# Exploring a minibinder's interface with glutathione transferase

The target is a glutathione transferase from the Aspidochirotida, a group of sea cucumbers. The site is mostly helical, with hydrophobic side chains bordered by charged ones, and a 63-residue minibinder lies against it, chiefly through its first two helices.

Target sequence: MRPMHSKEQDLVLGFKCQEQAQIDVIYETLIELLTPLYPIYAEKDEEKKNEMLKKFKDENVEETLKNIETLWESNNKCGDYLVGDKISLADIFFFTYVNDILTRFLPDFNLDGHPKLKALVERVAAKPPIEKWLKERPVTER

Starting binder: GDFSDEDLRRAKRLIKRLIRKFRKGGRPEFKFVAKRFLRYVAALQGDDADDDFFEELFDEVDF

Backbone model:
């Protein structure tokens, strides 16, 4: 007996390919934000390094956050997660980048100007397995 | 959990790509970030991530 609704299977596969492509776009958008960090941390002149970090925050980070919000709206009208209706790797990479990279390199960084992204980060952090790890991780991995 | 074995495999592929991009100019902090990303994915899959697993992964990529 054939699976009912073969057309529905084709539609589901099409949505999964679309969502995978959307995840890849989010990932590539965020990974490109890592490129300017390398020369900043190679800079030995502390005053110049601070100028580069300020420019990175004000220009590169801000533009990237706006691009992520535009993609989010296009993907699912800024639903609970960046792609589709469930948590995905796009959300985890964004969470990792914001929570573990930006806050380490930009001590005053916050998402107050981006309330939807701030809520997304908080939503990921509140997932029970994530919350457990964040509470129990060794001090050296804070 | 929220993630499958396939999601974990995809996460590892993404991390290998990240590591290769920063391989020659890489800093320990990017290895730290890659490790943190995989730990979050494993947590959501319901797996226990440990440091030996991640060290083997980074050795395979010749970091």
């Amino acid at each position: 007996m054939r699976p009912m609704h073969s057309k529905e299977q084709d539609l589901v596969l099409g949505f999964k390919c679309q969502e995978q492509a959307q995840i890849d776009v989010i990932y590539e958008t965020l990974i490109e934000l890592l490129t300017p960090l390398y020369p900043i941390y190679a800079e030995k002149d502390e005053e110049k390094k601070n100028e580069m970090l300020k420019k990175f925050k004000d220009e590169n980070v801000e533009e990237t956050l706006k691009n992520i919000e535009t993609l989010w709206e296009s993907n699912n009208k800024c639903g609970d997660y960046l792609v589709g209706d469930k948590i995905s790797l796009a959300d985890i990479f964004f969470f990792t980048y914001v929570n573990d990279i930006l806050t380490r390199f930009l001590p005053d960084f916050n998402l107050d100007g981006h309330p939807k992204l701030k809520a997304l980060v908080e939503r990921v952090a509140a997932k029970p397995p994530i919350e457990k790890w964040l509470k129990e991780r060794p001090v050296t991995e804070r | 959990g929220d993630f499958s074995d396939e999601d974990l495999r995809r996460a590892k592929r993404l991390i290998k790509r990240l590591i290769r991009k920063f391989r020659k100019g890489g800093r320990p902090e990017f290895k730290f970030v890659a490790k943190r990303f995989l730990r979050y994915v494993a947590a959501l899959q319901g797996d226990d991530a440990d440091d030996d697993f991640f060290e083997e992964l980074f050795d395979e990529v010749d970091f």

Structures and binding effects here are all model predictions, not measurements. Every mutation is in the binder, and each mutant is built on the running best and compared with it.

## 1. D2G/V33T/F37Y

D2G/V33T/F37Y ranks lower than the starting design, which remains the running best. Binder position 2, in the opening loop, loses its salt bridge to target K127. In helix 2, T33 adds a hydrogen bond to target D100, while Y37 keeps its predecessor's neighbours, target I92, F93 and T96. Hydroxyls may be unwelcome on this greasy surface, but the three effects cannot be separated.

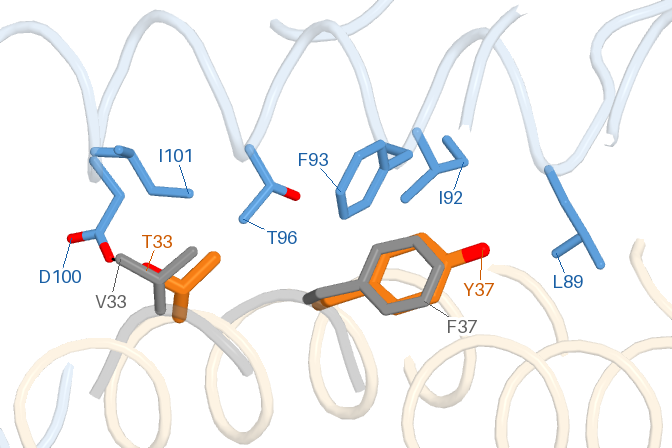
F37Y and V33T near target I92, F93, T96, D100 and I101, with old side chains gray, new ones orange and target residues blue. Each close-up shows one of several predicted models, with close polar atoms joined by dashes; the text goes by what most predictions agree on, which may be fewer bonds.

## 2. V33M

Predicted affinity increases with V33M, which becomes the running best. Valine reaches only target I101, whereas methionine also meets L34, F93 and Y97. The longer, flexible side chain probably fills hydrophobic space that valine leaves empty.

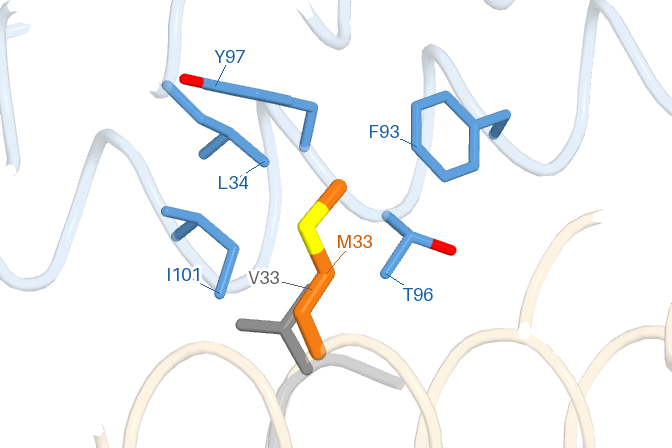
V33M with target L34, F93, Y97 and I101.

## 3. K35H

K35H leaves the ranking about where it was and is dropped. The helix 2 lysine forms a salt bridge with target E141, while histidine finds no lasting partner. That bridge seems to contribute little.

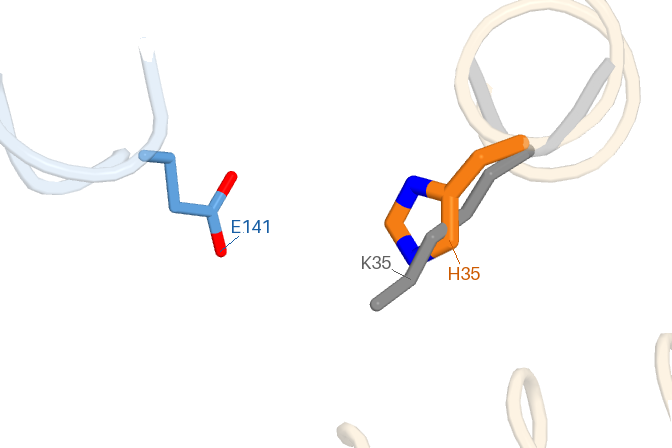
K35H beside target E141.

## 4. R10Y

With R10Y, predicted affinity hardly moves, so arginine stays. In helix 1, it hydrogen-bonds to target Q20 but sits near the positive K16. Tyrosine removes that pairing, packs against target Q20, I23 and L89, and hydrogen-bonds to D24 and the Q20 backbone. Small contact losses elsewhere may offset these gains.

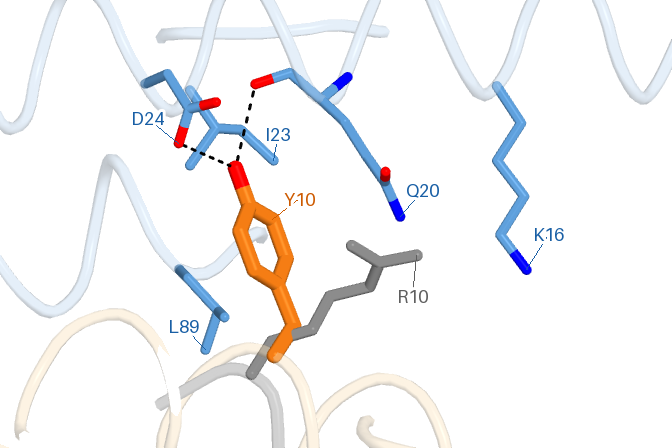
R10Y among target K16, Q20, I23, D24 and L89.

## 5. R27F/R36S

By the model, R27F/R36S is more likely to bind, and both mutations are carried forward. In the loop after helix 1, arginine touches target Y38 and Y41. Phenylalanine adds L37 and F105, a natural match for an oily, aromatic patch.

In helix 2, serine gives up arginine's salt bridge to target D100 and most of its other contacts, but also removes a positive charge near target R137. Either mutation, or both, could supply the gain.

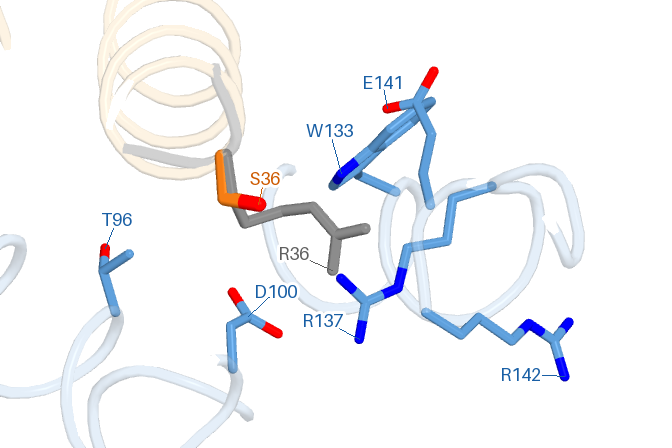
R36S with target T96, D100, W133, R137 and E141.

## 6. F32Y/A43G

F32Y/A43G ranks about level with the running best and is set aside. In helix 2, tyrosine keeps most of phenylalanine's packing and adds a hydrogen bond to the target's E141 backbone. Glycine nearly loses alanine's contact with target P129. The effects may be small or may cancel.

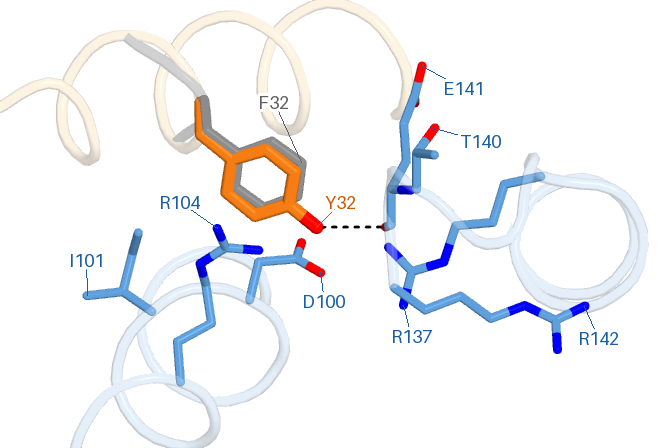
F32Y near target D100, R104, E141 and R142.

## 7. L44H

Predicted affinity decreases sharply with L44H, so leucine stays. This helix 2 residue nestles among target I92, K127, P129 and I130. Histidine trades I92 for I87, and the binder's neighbouring A43 loses target P129. A flat, polar ring probably fits this largely aliphatic pocket poorly.

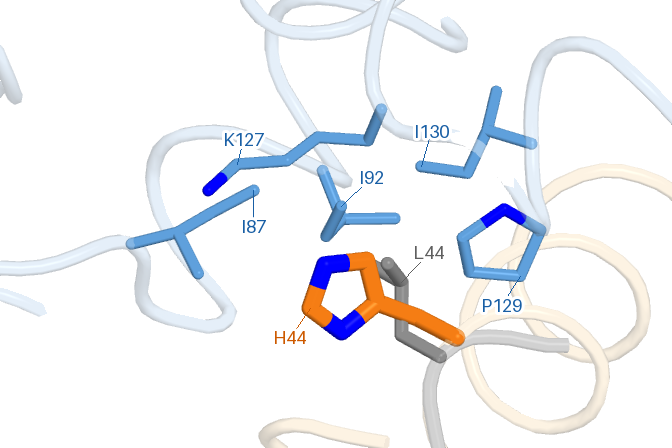
L44H among target I87, I92, K127, P129 and I130.

## 8. F3L/L18F

F3L/L18F makes no clear difference to the ranking and is not kept. In the opening loop, phenylalanine covers target I87, S88, L89 and I92, while leucine holds only I87. In helix 1, the larger F18 adds target L34 to the existing I31 contact, perhaps making up the loss.

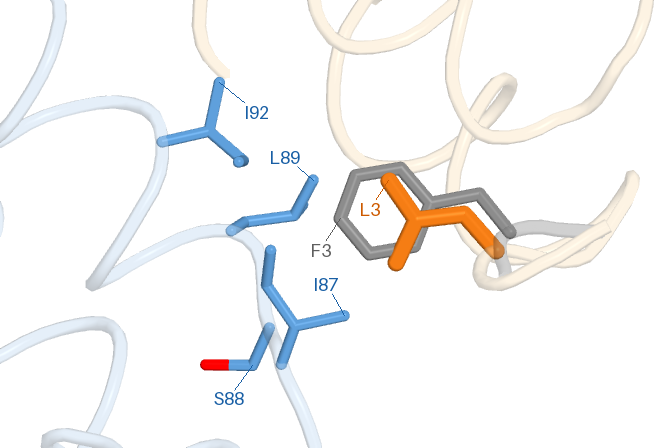
F3L beside target I87, S88, L89 and I92.

## 9. D2M/L14F/F30Y

D2M/L14F/F30Y ranks higher and takes over as the running best. In helix 1, leucine contacts only target Y27, while phenylalanine also spreads across I23, D24 and L89. The binder's R10 gains a salt bridge to target D24 as well.

M2 keeps target I87 but forfeits the K127 salt bridge, and position 30 has no persistent target contact before or after. The broader packing at 14 is a plausible explanation, though it is not tested alone.

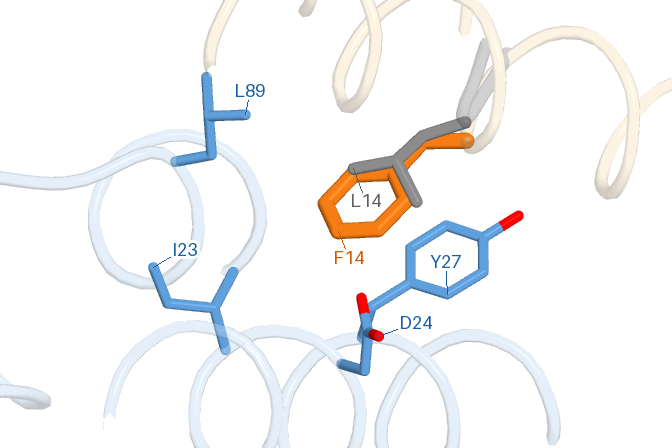
L14F with target I23, D24, Y27 and L89.

## 10. E29M/R39K/A43K

The model finds E29M/R39K/A43K about as likely to bind, and the running best stands. All three lie in helix 2. M29 loses glutamate's salt bridge to target R104 and its Y41 contact, but packs against R104 and F105. K39 keeps target W133 without arginine's bridge to E141, and K43 reaches beyond P129 to W133. Neither bridge appears essential in this combination.

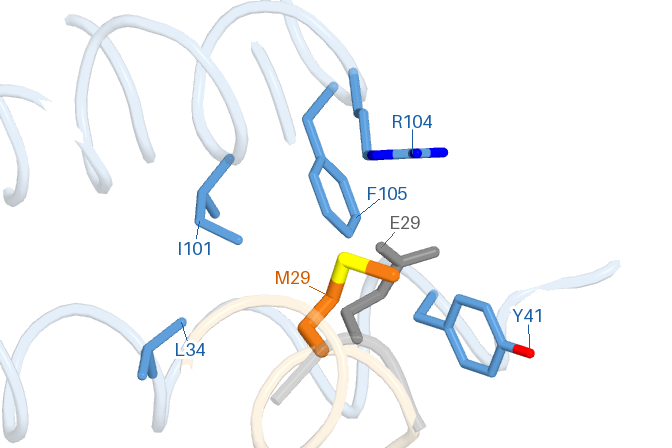
E29M near target Y41, R104 and F105.

## 11. D7F

D7F lowers predicted affinity and is discarded. The helix 1 aspartate only grazes target L89, whereas phenylalanine packs against L89 and I92. However, the binder's F3 and R10 both lose L89, and its M2 loses I87. The new ring seems to crowd out its neighbours.

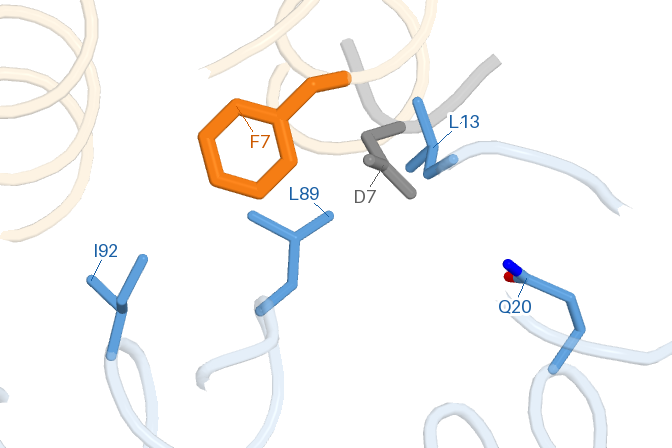
D7F beside target L89 and I92.

## 12. E6R/F32L

The ranking holds roughly steady for E6R/F32L, which is left behind. In helix 1, arginine settles against target Q20, which glutamate only brushes. At 32, leucine retains target I101 and R104 but sheds D100, E141 and R142, so the ring's wider reach looks dispensable in this pair.

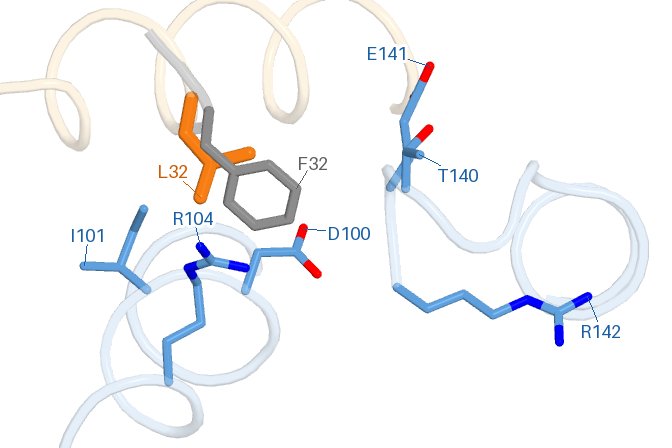
F32L with target D100, I101, R104, E141 and R142.

## 13. E6Y/R10Q/F14I

Predicted affinity is much the same with E6Y/R10Q/F14I, and none is adopted. Y6 packs against target K16 and Q20. Q10 keeps Q20 contact but loses arginine's D24 salt bridge, while the binder's R13 picks one up. I14 holds target Y27 and L89, exchanging I23 and D24 for F93. With these neighbours, position 14 apparently needs no ring.

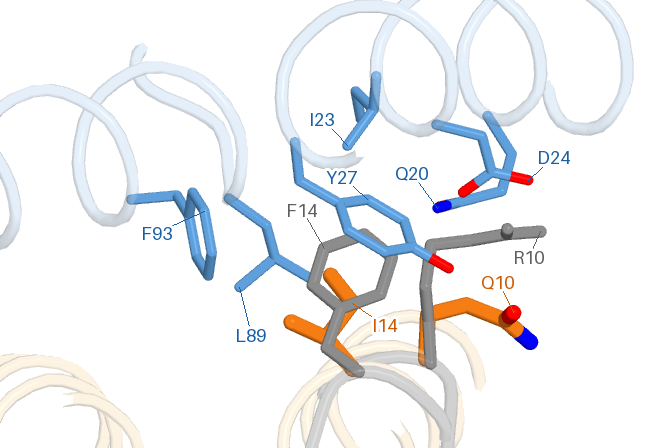
F14I and R10Q near target Q20, I23, D24, Y27, L89 and F93.

## 14. F14Y

F14Y ranks about the same, so phenylalanine remains. Tyrosine preserves its contacts and adds hydrogen bonds to the side chain and backbone of target D24. These may merely repay the cost of taking the hydroxyl out of water.

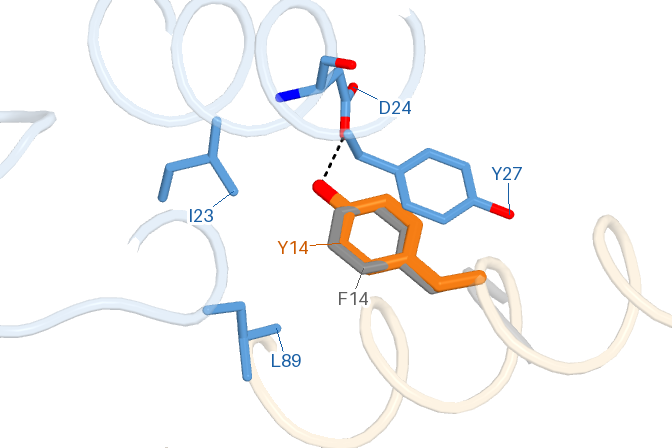
F14Y with target I23, D24, Y27 and L89.

## 15. F3Y/R39F

F3Y/R39F is far less likely to bind, by the model, and is rejected. Y3 keeps target L89 but loses I92. F39 still touches target W133 and E141 but cannot form arginine's salt bridge. A hydroxyl near a hydrophobic patch and a lost charge could both hurt, though the contacts do not account for so large a drop.

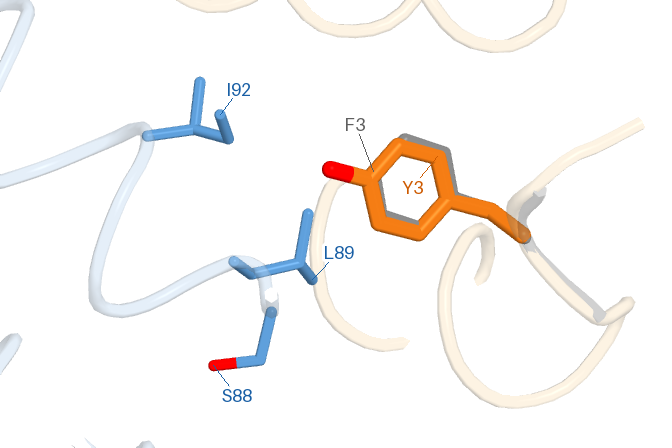
F3Y beside target S88, L89 and I92.

## 16. F37L/R39L

F37L/R39L ranks lower, leaving the running best in place. The smaller leucine at 37 keeps target I92 and F93 but loses L89 and T96. L39 retains W133 without the bridge to target E141. Thinner packing, the missing positive charge or both may be responsible.

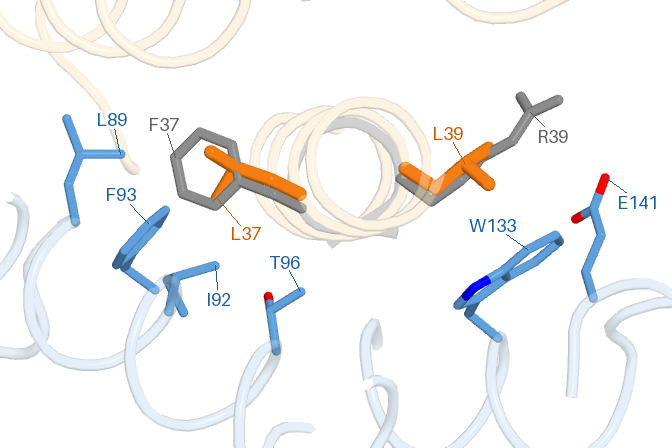
F37L and R39L with target L89, I92, F93, T96, W133 and E141.

## 17. R39E

Predicted affinity decreases with R39E, and arginine is retained. Glutamate still lies against target W133, but puts a negative charge beside E141, turning attraction into likely repulsion. The mutant carrying lysine here holds its rank without a salt bridge, so positive charge may matter more than that particular bond.

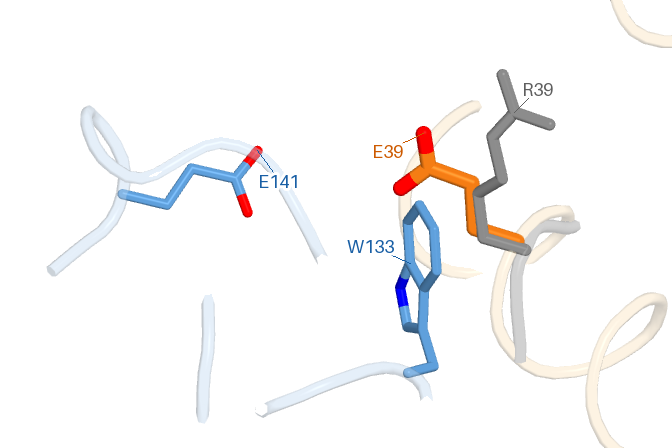
R39E next to target W133 and E141.

## The final design

The best design is mutant 9, carrying D2M/L14F/R27F/F30Y/V33M/R36S. It ranks far higher than the start, and the model is confident in its interface.

Final binder: GMFSDEDLRRAKRFIKRLIRKFRKGGFPEYKFMAKSFLRYVAALQGDDADDDFFEELFDEVDF

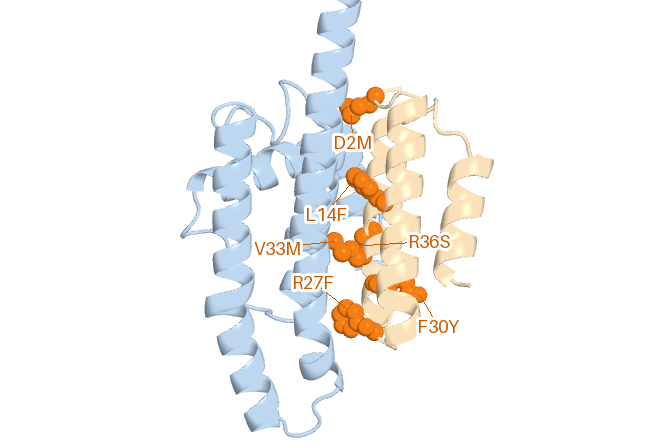
The final complex, with the target pale blue, the binder pale orange and side chains that differ from the start as orange spheres.

## What this target wants

The predictions favor hydrophobic packing along the binder's helix 2. The clearest cases, each tested alone, are methionine over valine at 33, reaching target L34, F93, Y97 and I101, and leucine over histidine at 44, beside target I92 and I130. Between them, binder F37 covers target L89, I92, F93 and T96. Binder Y40, never mutated, combines broad packing with hydrogen bonds to target N99, D100 and R137.

With less certainty, because they come from combined mutations, the predictions also favor phenylalanine at binder 27 against the target's Y38, Y41 and F105, a small residue at 36, and a bulky hydrophobic or aromatic one at 14. Binder position 39 appears to suit a long, positive side chain near target W133 and E141. Positions 6, 10, 32 and 35 tolerate the alternatives tried.

The changes to avoid are histidine at binder 44, a negative charge at 39 and a crowding ring at 7. Tyrosine at 3 or 37 deserves caution, though neither is tested alone. Extra hydrogen bonds from tyrosine at 10 or 14 bring no clear predicted gain.